The target is a MerR family transcriptional regulator from Streptomyces: MTHLLTVTEVAARSDLSTSAVRYYERLGLLTAHDRVRGSHRRFDEAVLGRLRFIRSAQHLGLSLAEITELMSVRDGAPVPRAEHVLRRHLGRLEAAMALLQELQQEMSTLLVLHMSASVSTVHVQRPSWRS

The starting antibody Fv, with each chain numbered sequentially: VH: EVHLVESGGGLVQPGRSLRLSCAASGFTLGLYAMHWVRQAPGKGLEWVSDIRGDRNIIGYADSVKGRFTVSRDNAKNSLYLQMNSLRGEDTAIYYCAKIHAGNPDAIDREEDVWGQGTTVTVSS VL: DIQMTQSPILLSASVGDRVTITCRASQSIDNELNWYQQRTNGSPRLLIYAASHLYSGVPSRFSGSGSGTDFTLTINSLQPDDEADYYCQQQYTPSPLTFGAGTRLEIK

Backbone model:
């Protein structure tokens, strides 16, 4: 069973302003469940996952034009050379993941070095829990 | 650079049909909401129709509903307006537009694009 | 449908004047309002989007204000090239869009 959401509820649950939700709708990236004209339109809860995808792509630096292209492929619209579009964006994602993994490893190393340096530079006291 | 060019206007008798075309260059028309807007002689701008999103969500003004049909052809990068059962009040310049969707955030460098228009005259 | 009431219908002013055009929506449209200019024999040209944001390439003597139902376009230091028709346009709903009836600005 699908709960229907107002623009305000979609915005609140997506951590967006209502104008941002209306903006995505004007672009055609979101579609109201009921096609009632005016400000009383409702959205299927599935729109929340759709917005999460759009925002994640924006965080990775994709432009709105690139996001629009990806959403069209995702929705099954005829996009010229859809396979090449998907492979290009998948390659970008894989490269981003590799960089994030390198950063994670570096941060982990820095944490260990900091904790080792902190132990080394702090004057050694007799541990109260080991005696 | 982005362009929209309308064509297909002309003089027709009431009750006849006409098909307007709008060719886009510099951007992929099918990825954006597209609009038809008309302007009767000496009058203001009147929204006629839109087609939005990859699922071609369509809207019409009440004055044209049932008589006009909007469509687009992604292979030709073109927008169309089929106008049937034309009336004298349909006499106007017809514009094709990609209307700025209103995001004020710095990331969005969105363009507002209008053609020069094509004139439709419905006269007995 | 959201109706846009624009006033005045006709405005006559001199070069250098500050002029104001108003637009009222039949319901709250937040800030989802554009202002357009149309010179004689020209296509519409976007001036202001989101009620108050200047579109790229538009002179800074144009400004917009308002939210909710009442909106204002202001032209400071009127220039001869500003003689045109001016329209407000709402897009609070994705469809239909609606325009005001227009304001004719004449330079005397």
């Amino acid at each position: 069973m699908t709960h229907l959401l107002t623009v305000t509820e979609v915005a609140a649950r997506s951590d967006l302003s209502t104008s941002a939700v209306r903006y995505y709708e004007r672009l055609g990236l979101l579609t109201a469940h009921d096609r009632v004209r005016g400000s009383h339109r409702r959205f299927d809860e599935a729109v929340l996952g759709r917005l999460r995808f759009i925002r994640s792509a924006q965080h990775l630096g994709l432009s709105l034009a690139e996001i629009t292209e990806l959403m069209s492929v995702r929705d099954g619209a005829p996009v010229p050379r859809a396979e090449h579009v998907l492979r290009r964006h998948l390659g970008r994602l894989e490269a981003a993941m590799a960089l994030l993994q390198e950063l994670q490893q570096e941060m982990s190393t820095l944490l260990v070095l900091h904790m080792s340096a902190s132990v080394s530079t702090v004057h050694v006291q007799r541990p109260s829990w080991r005696s | 650079e982005v362009h929209l060019v309308e064509s297909g206007g002309g003089l027709v008798q009431p009750g006849r049909s006409l098909r307007l075309s709008c060719a886009a260059s510099g951007f992929t028309l099918g990825l954006y909401a597209m609009h038809w807007v008309r302007q009767a002689p000496g009058k203001g701008l009147e929204w006629v129709s839109d087609i939005r999103g990859d699922r071609n969500i369509i809207g019409y003004a009440d004055s044209v509903k049932g008589r006009f049909t909007v469509s687009r052809d992604n292979a030709k990068n073109s927008l169309y307006l089929q106008m049937n059962s034309l009336r004298g009040e349909d006499t106007a310049i017809y514009y094709c537009a990609k209307i700025h969707a209103g995001n004020p955030d710095a990331i969005d460098r969105e363009e507002d694009v209008w053609g020069q228009g094509t004139t439709v005259t419905v006269s007995s | 449908d959201i109706q846009m009431t624009q006033s005045p219908i006709l405005l006559s002013a001199s070069v250098g004047d500050r002029v104001t055009i108003t637009c009222r929506a039949s319901q709250s449209i937040d800030n989802e309002l554009n202002w357009y200019q149309q010179r004689t024999n020209g296509s519409p040209r976007l001036l202001i989007y989101a009620a108050s944001h200047l579109y790229s390439g538009v002179p800074s003597r144009f400004s917009g204000s308002g939210s909710g139902t009442d909106f204002t376009l202001t032209i400071n230091s009127l220039q001869p090239d500003d003689e045109a028709d001016y329209y407000c346009q709402q897009q609070y709903t994705p469809s239909p869009l609606t325009f005001g009836a227009g304001t004719r600005l004449e330079i005397k």

Every structure and binding effect described here is predicted by computation rather than measured.

## Variant 1: H:R55N and H:A101D

Mutations H:R55N and H:A101D give a poorer predicted binder than the starting design, which remains the running best. (H: and L: mark the antibody's heavy and light chains, and unprefixed residues are the target's.) In CDR-H3, H:A101 rests against Y23 and L27 while its backbone hydrogen bonds to R26. H:R55, in CDR-H2, has no consistent partner. The variant cannot be placed reliably on the target. Putting a charge against Y23 and L27 may be costly, but neither mutation is isolated.

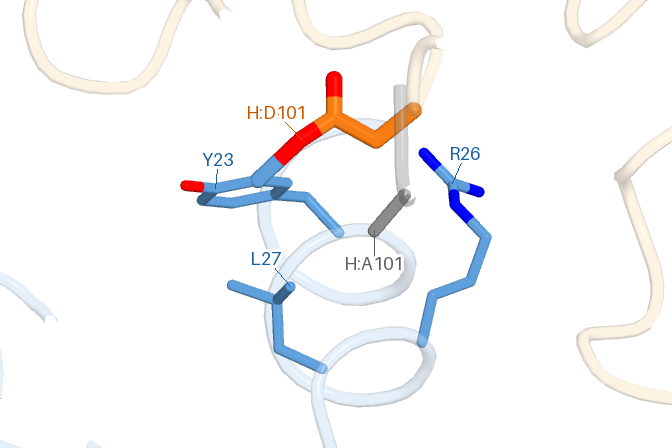
H:A101D beside Y23, R26 and L27, with the old side chain gray, the new one orange and target residues blue. Dashes in these pictures mark polar contacts in a single prediction; the description keeps to bonds found in a majority of the models.

## Variant 2: H:I99F

H:I99F also makes a poorer predicted binder and is dropped. This CDR-H3 isoleucine has no lasting target contact, and the variant has no dependable binding mode, so contacts don't explain the loss.

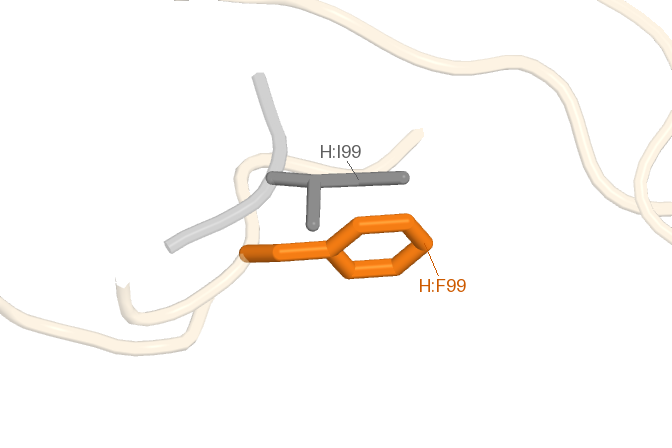
H:I99F, with no target residue close enough to draw.

## Variant 3: L:Y92A

With L:Y92A, the Fv is a poorer predicted binder, so the tyrosine stays. This CDR-L3 residue lies against R22, and with alanine the complex becomes uncertain. An aromatic ring offers arginine a broad surface that a methyl group probably cannot replace.

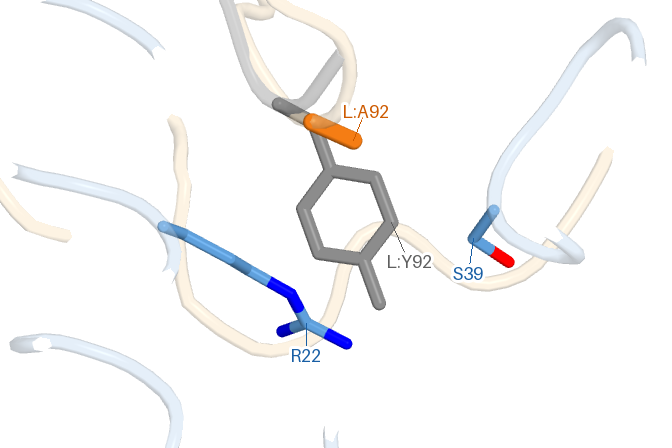
L:Y92A near R22 and S39.

## Variant 4: L:T93H

L:T93H leaves predicted binding about the same and is not kept. Either residue at this CDR-L3 position touches G38. Elsewhere, H:R52 gains a salt bridge to E25, Y23 hydrogen bonds to H:N103 instead of H:D108, and H:D54 loses S72 and A77. These shifts may roughly cancel.

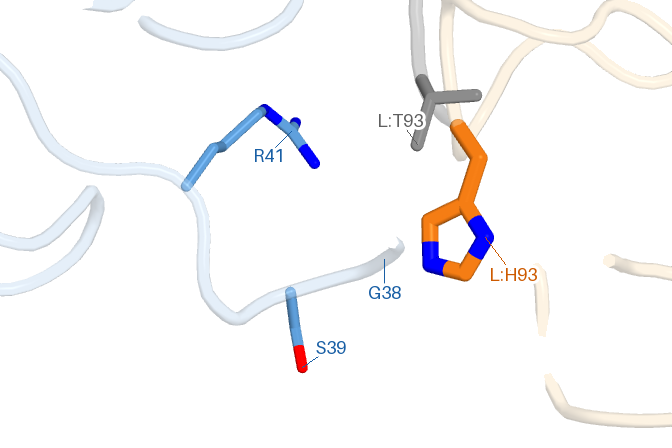
L:T93H with G38, S39 and R41.

## Variant 5: H:D54Y and L:T93Q

Together, H:D54Y and L:T93Q produce a better predicted binder, which becomes the running best. In CDR-H2, H:D54 touches S72, D75 and A77, placing its negative charge near that of D75. Tyrosine removes the repulsion, hydrogen bonds to R50 and D75, and lies along the helical residues T68, M71 and S72. L:Q93 simply keeps the G38 contact. Tyrosine therefore looks the likelier contributor, though it is not tested alone.

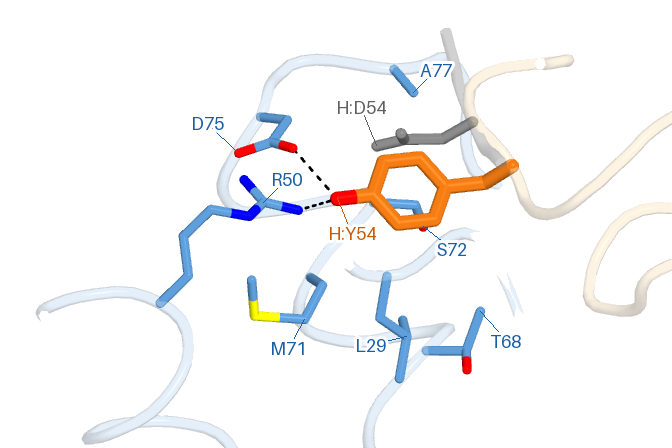
H:D54Y among R50, T68, M71, S72 and D75.

## Variant 6: H:I57L and H:A101Y

Adding H:I57L and H:A101Y yields a poorer predicted binder, and both are discarded. In CDR-H2, H:I57 sits against G28 and T31, whereas leucine only grazes T31. H:Y101 meets Y23 and R26 but lacks alanine's L27 contact and backbone hydrogen bond. The antibody shifts, gaining some contacts and losing others, perhaps to accommodate the larger ring.

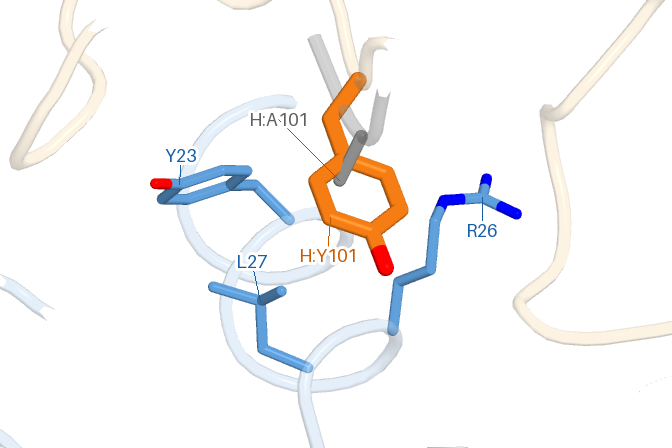
H:A101Y beside Y23, R26 and L27.

## Variant 7: H:N103Y

H:N103Y alone gives a better predicted binder and is carried forward. Asparagine at this CDR-H3 position touches only Y23, while tyrosine also covers S19 and A20 on the same helix. The broader packing apparently outweighs the loss of contact between H:A101 and L27 and between H:P104 and Y23.

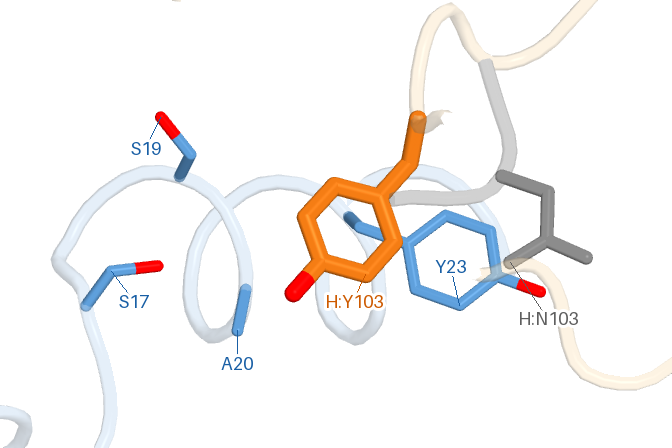
H:N103Y with S17, S19, A20 and Y23.

## Variant 8: H:R52N and H:I107L

The variant carrying H:R52N and H:I107L is a much poorer predicted binder, so neither is kept. In the running best, H:R52 of CDR-H2 hydrogen bonds to the E25 backbone. H:I107 of CDR-H3 nestles among Y23, Y24, Q58, S63, L64 and I67, with a backbone hydrogen bond to Y23. No trustworthy complex emerges for the variant. Leucine's different branching may fit this largely hydrophobic site badly, but losing the arginine could also matter.

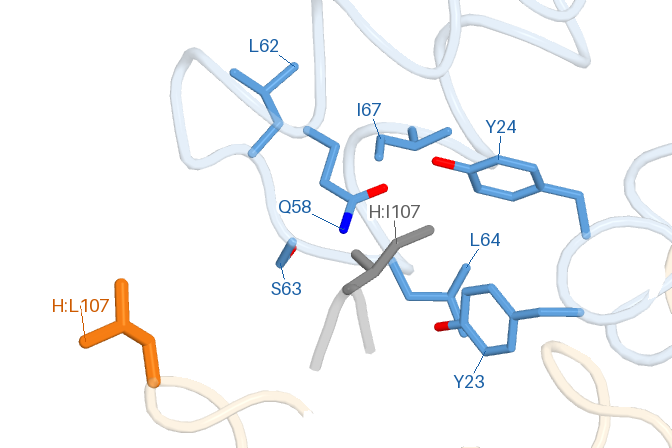
H:I107L overlaid on the earlier design's pose, among Y23, Y24, Q58, L64 and I67.

## Variant 9: H:L31T, H:R52A and L:Y92R

Combining H:L31T, H:R52A and L:Y92R makes a far poorer predicted binder, and the running best stands. H:L31, in CDR-H1, normally leans on L64, A65 and T68. The variant's placement is unreliable, but each change has a plausible cost. Threonine offers less hydrophobic surface, alanine cannot reproduce arginine's hydrogen bond to E25, and L:R92 brings positive charge to a position facing R22.

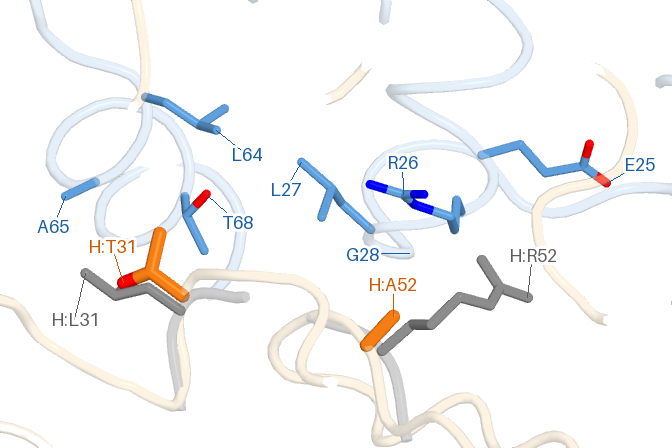
H:L31T and H:R52A with E25, R26, L64, A65 and T68.

## Variant 10: H:A33F and H:I107L

H:A33F with H:I107L is a much poorer predicted binder and is set aside. H:A33, in CDR-H1, only brushes R26, yet there may be no room for a ring. The variant finds no convincing orientation on the target. A second loss involving H:I107L suggests that the site between Y23 and L64 prefers isoleucine, although another mutation accompanies it each time.

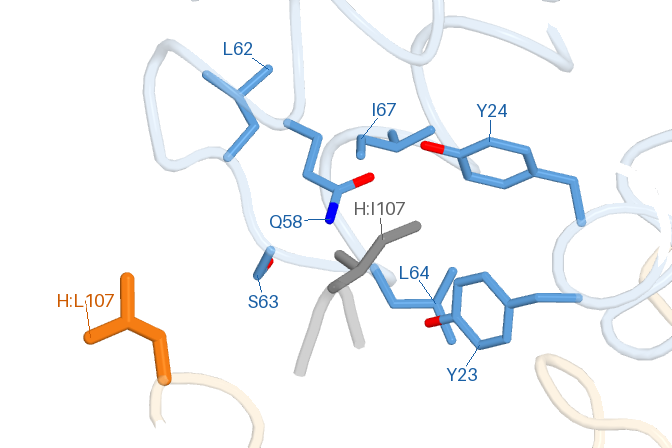
H:I107L superimposed on the earlier design's pose, near Y23, Y24, S63, L64 and I67.

## Variant 11: H:I57L and L:E32Y

H:I57L and L:E32Y result in a far poorer predicted binder, so both revert. In CDR-L1, L:E32 forms salt bridges with R22 and R26, which neutral tyrosine cannot do. That is a plausible cause, but the new complex is too uncertain to inspect, and H:I57L may also disturb packing at G28 and T31.

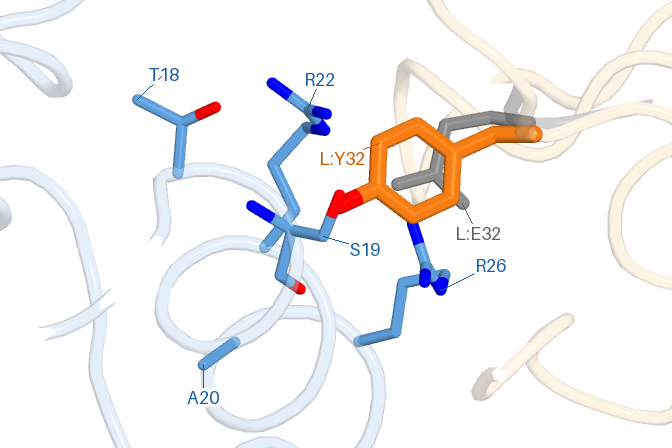
L:E32Y laid onto the earlier design's pose, beside T18, S19, R22 and R26.

## Variant 12: H:G53S and H:Y103H

With H:G53S and H:Y103H, the design is a much poorer predicted binder, leaving the running best unchanged. In CDR-H2, H:G53 skims L27 and G28, and serine adds a hydrogen bond to the G28 backbone. However, neighboring H:Y54 trades R50 and T68 for L30 and T31. Histidine keeps Y23 but gives up S19 and A20. The smaller ring, the rearranged CDR-H2 contacts or both could be responsible.

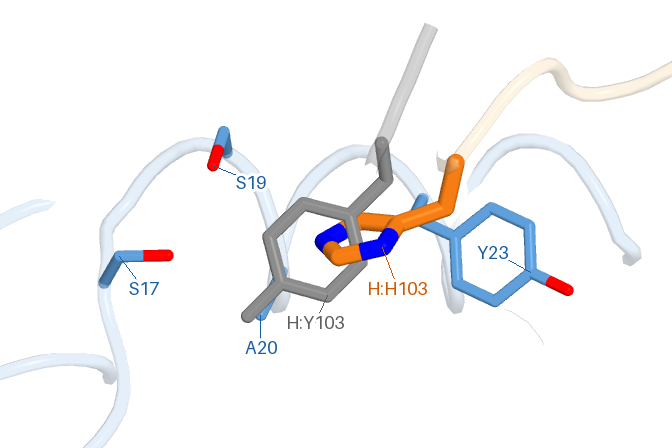
H:Y103H with S17, S19, A20 and Y23.

## Variant 13: H:R55N and L:E32D

Pairing H:R55N with L:E32D gives a better predicted binder and a new running best. H:R55 sits near the similarly charged R50, whereas neutral asparagine touches G28 and hydrogen bonds to T31. The shorter L:D32 keeps the R22 salt bridge and hydrogen bonds to S19, though it loses R26 here. H:Y54 exchanges its hydrogen bond to R50 for bonds with the backbones of L27 and M71, and H:R52 releases E25.

Relief of charge repulsion may help, but the mutations cannot be credited separately. The result also hints that H:A101D is the trouble in variant 1, albeit in a different background.

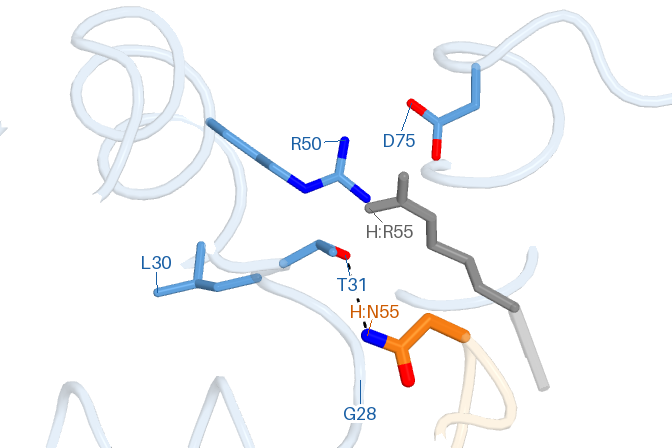
H:R55N near G28, T31 and R50.

## Variant 14: L:D30E, L:P96S and L:L97I

L:D30E, L:P96S and L:L97I make a better predicted binder, and all are retained. In CDR-L1, L:E30 preserves aspartate's hydrogen bond to T18 and salt bridge with R22. In CDR-L3, L:S96 loses proline's glancing contact with R37, and neither L:L97 nor L:I97 consistently reaches the target. The contacts leave this gain unexplained.

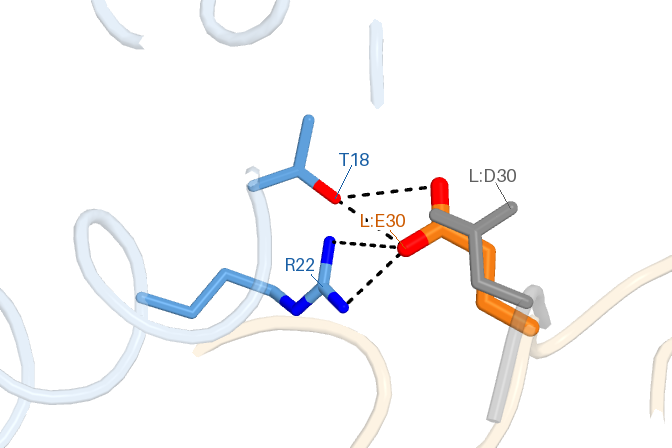
L:D30E beside T18 and R22.

## What the predictions favor

Variant 14 is the overall best and a far better predicted binder than the start. It carries H:D54Y, H:R55N, H:N103Y, L:D30E, L:E32D, L:T93Q, L:P96S and L:L97I.

Its sequence is: VH: EVHLVESGGGLVQPGRSLRLSCAASGFTLGLYAMHWVRQAPGKGLEWVSDIRGYNNIIGYADSVKGRFTVSRDNAKNSLYLQMNSLRGEDTAIYYCAKIHAGYPDAIDREEDVWGQGTTVTVSS VL: DIQMTQSPILLSASVGDRVTITCRASQSIENDLNWYQQRTNGSPRLLIYAASHLYSGVPSRFSGSGSGTDFTLTINSLQPDDEADYYCQQQYQPSSITFGAGTRLEIK

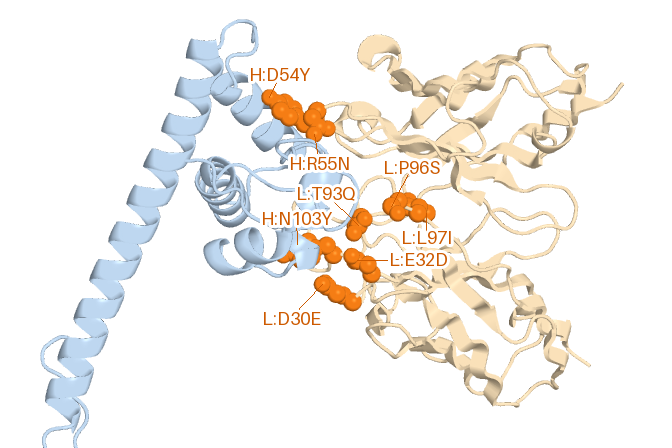
The final complex, with the target pale blue, the binder pale orange and side chains that differ from the start as orange spheres.

In the confidently modelled final complex, much of the interface surrounds the helix bearing R22, Y23 and R26. The predictions favor acidic side chains facing its arginines: L:E30 pairs with R22, and L:D32 with both R22 and R26. They also favor aromatic packing, with L:Y92 against R22 and H:Y103 across S19, A20 and Y23, each supported by a single mutation.

Around L64, the favored side chains are aliphatic, namely H:L31 and H:I107, while H:D105 adds a salt bridge to the target's R55. Toward M71 and D75, the preference is for a neutral ring that can hydrogen bond, as H:Y54 does, with the small, polar H:N55 reaching T31.

The predictions argue against placing like charges near D75 or R50, removing the acid at L:D32, enlarging H:A33, H:G53 or H:A101, replacing H:R52, or swapping H:I57 or H:I107 for leucine. These cautions are less certain because each comes from mutations made in combination.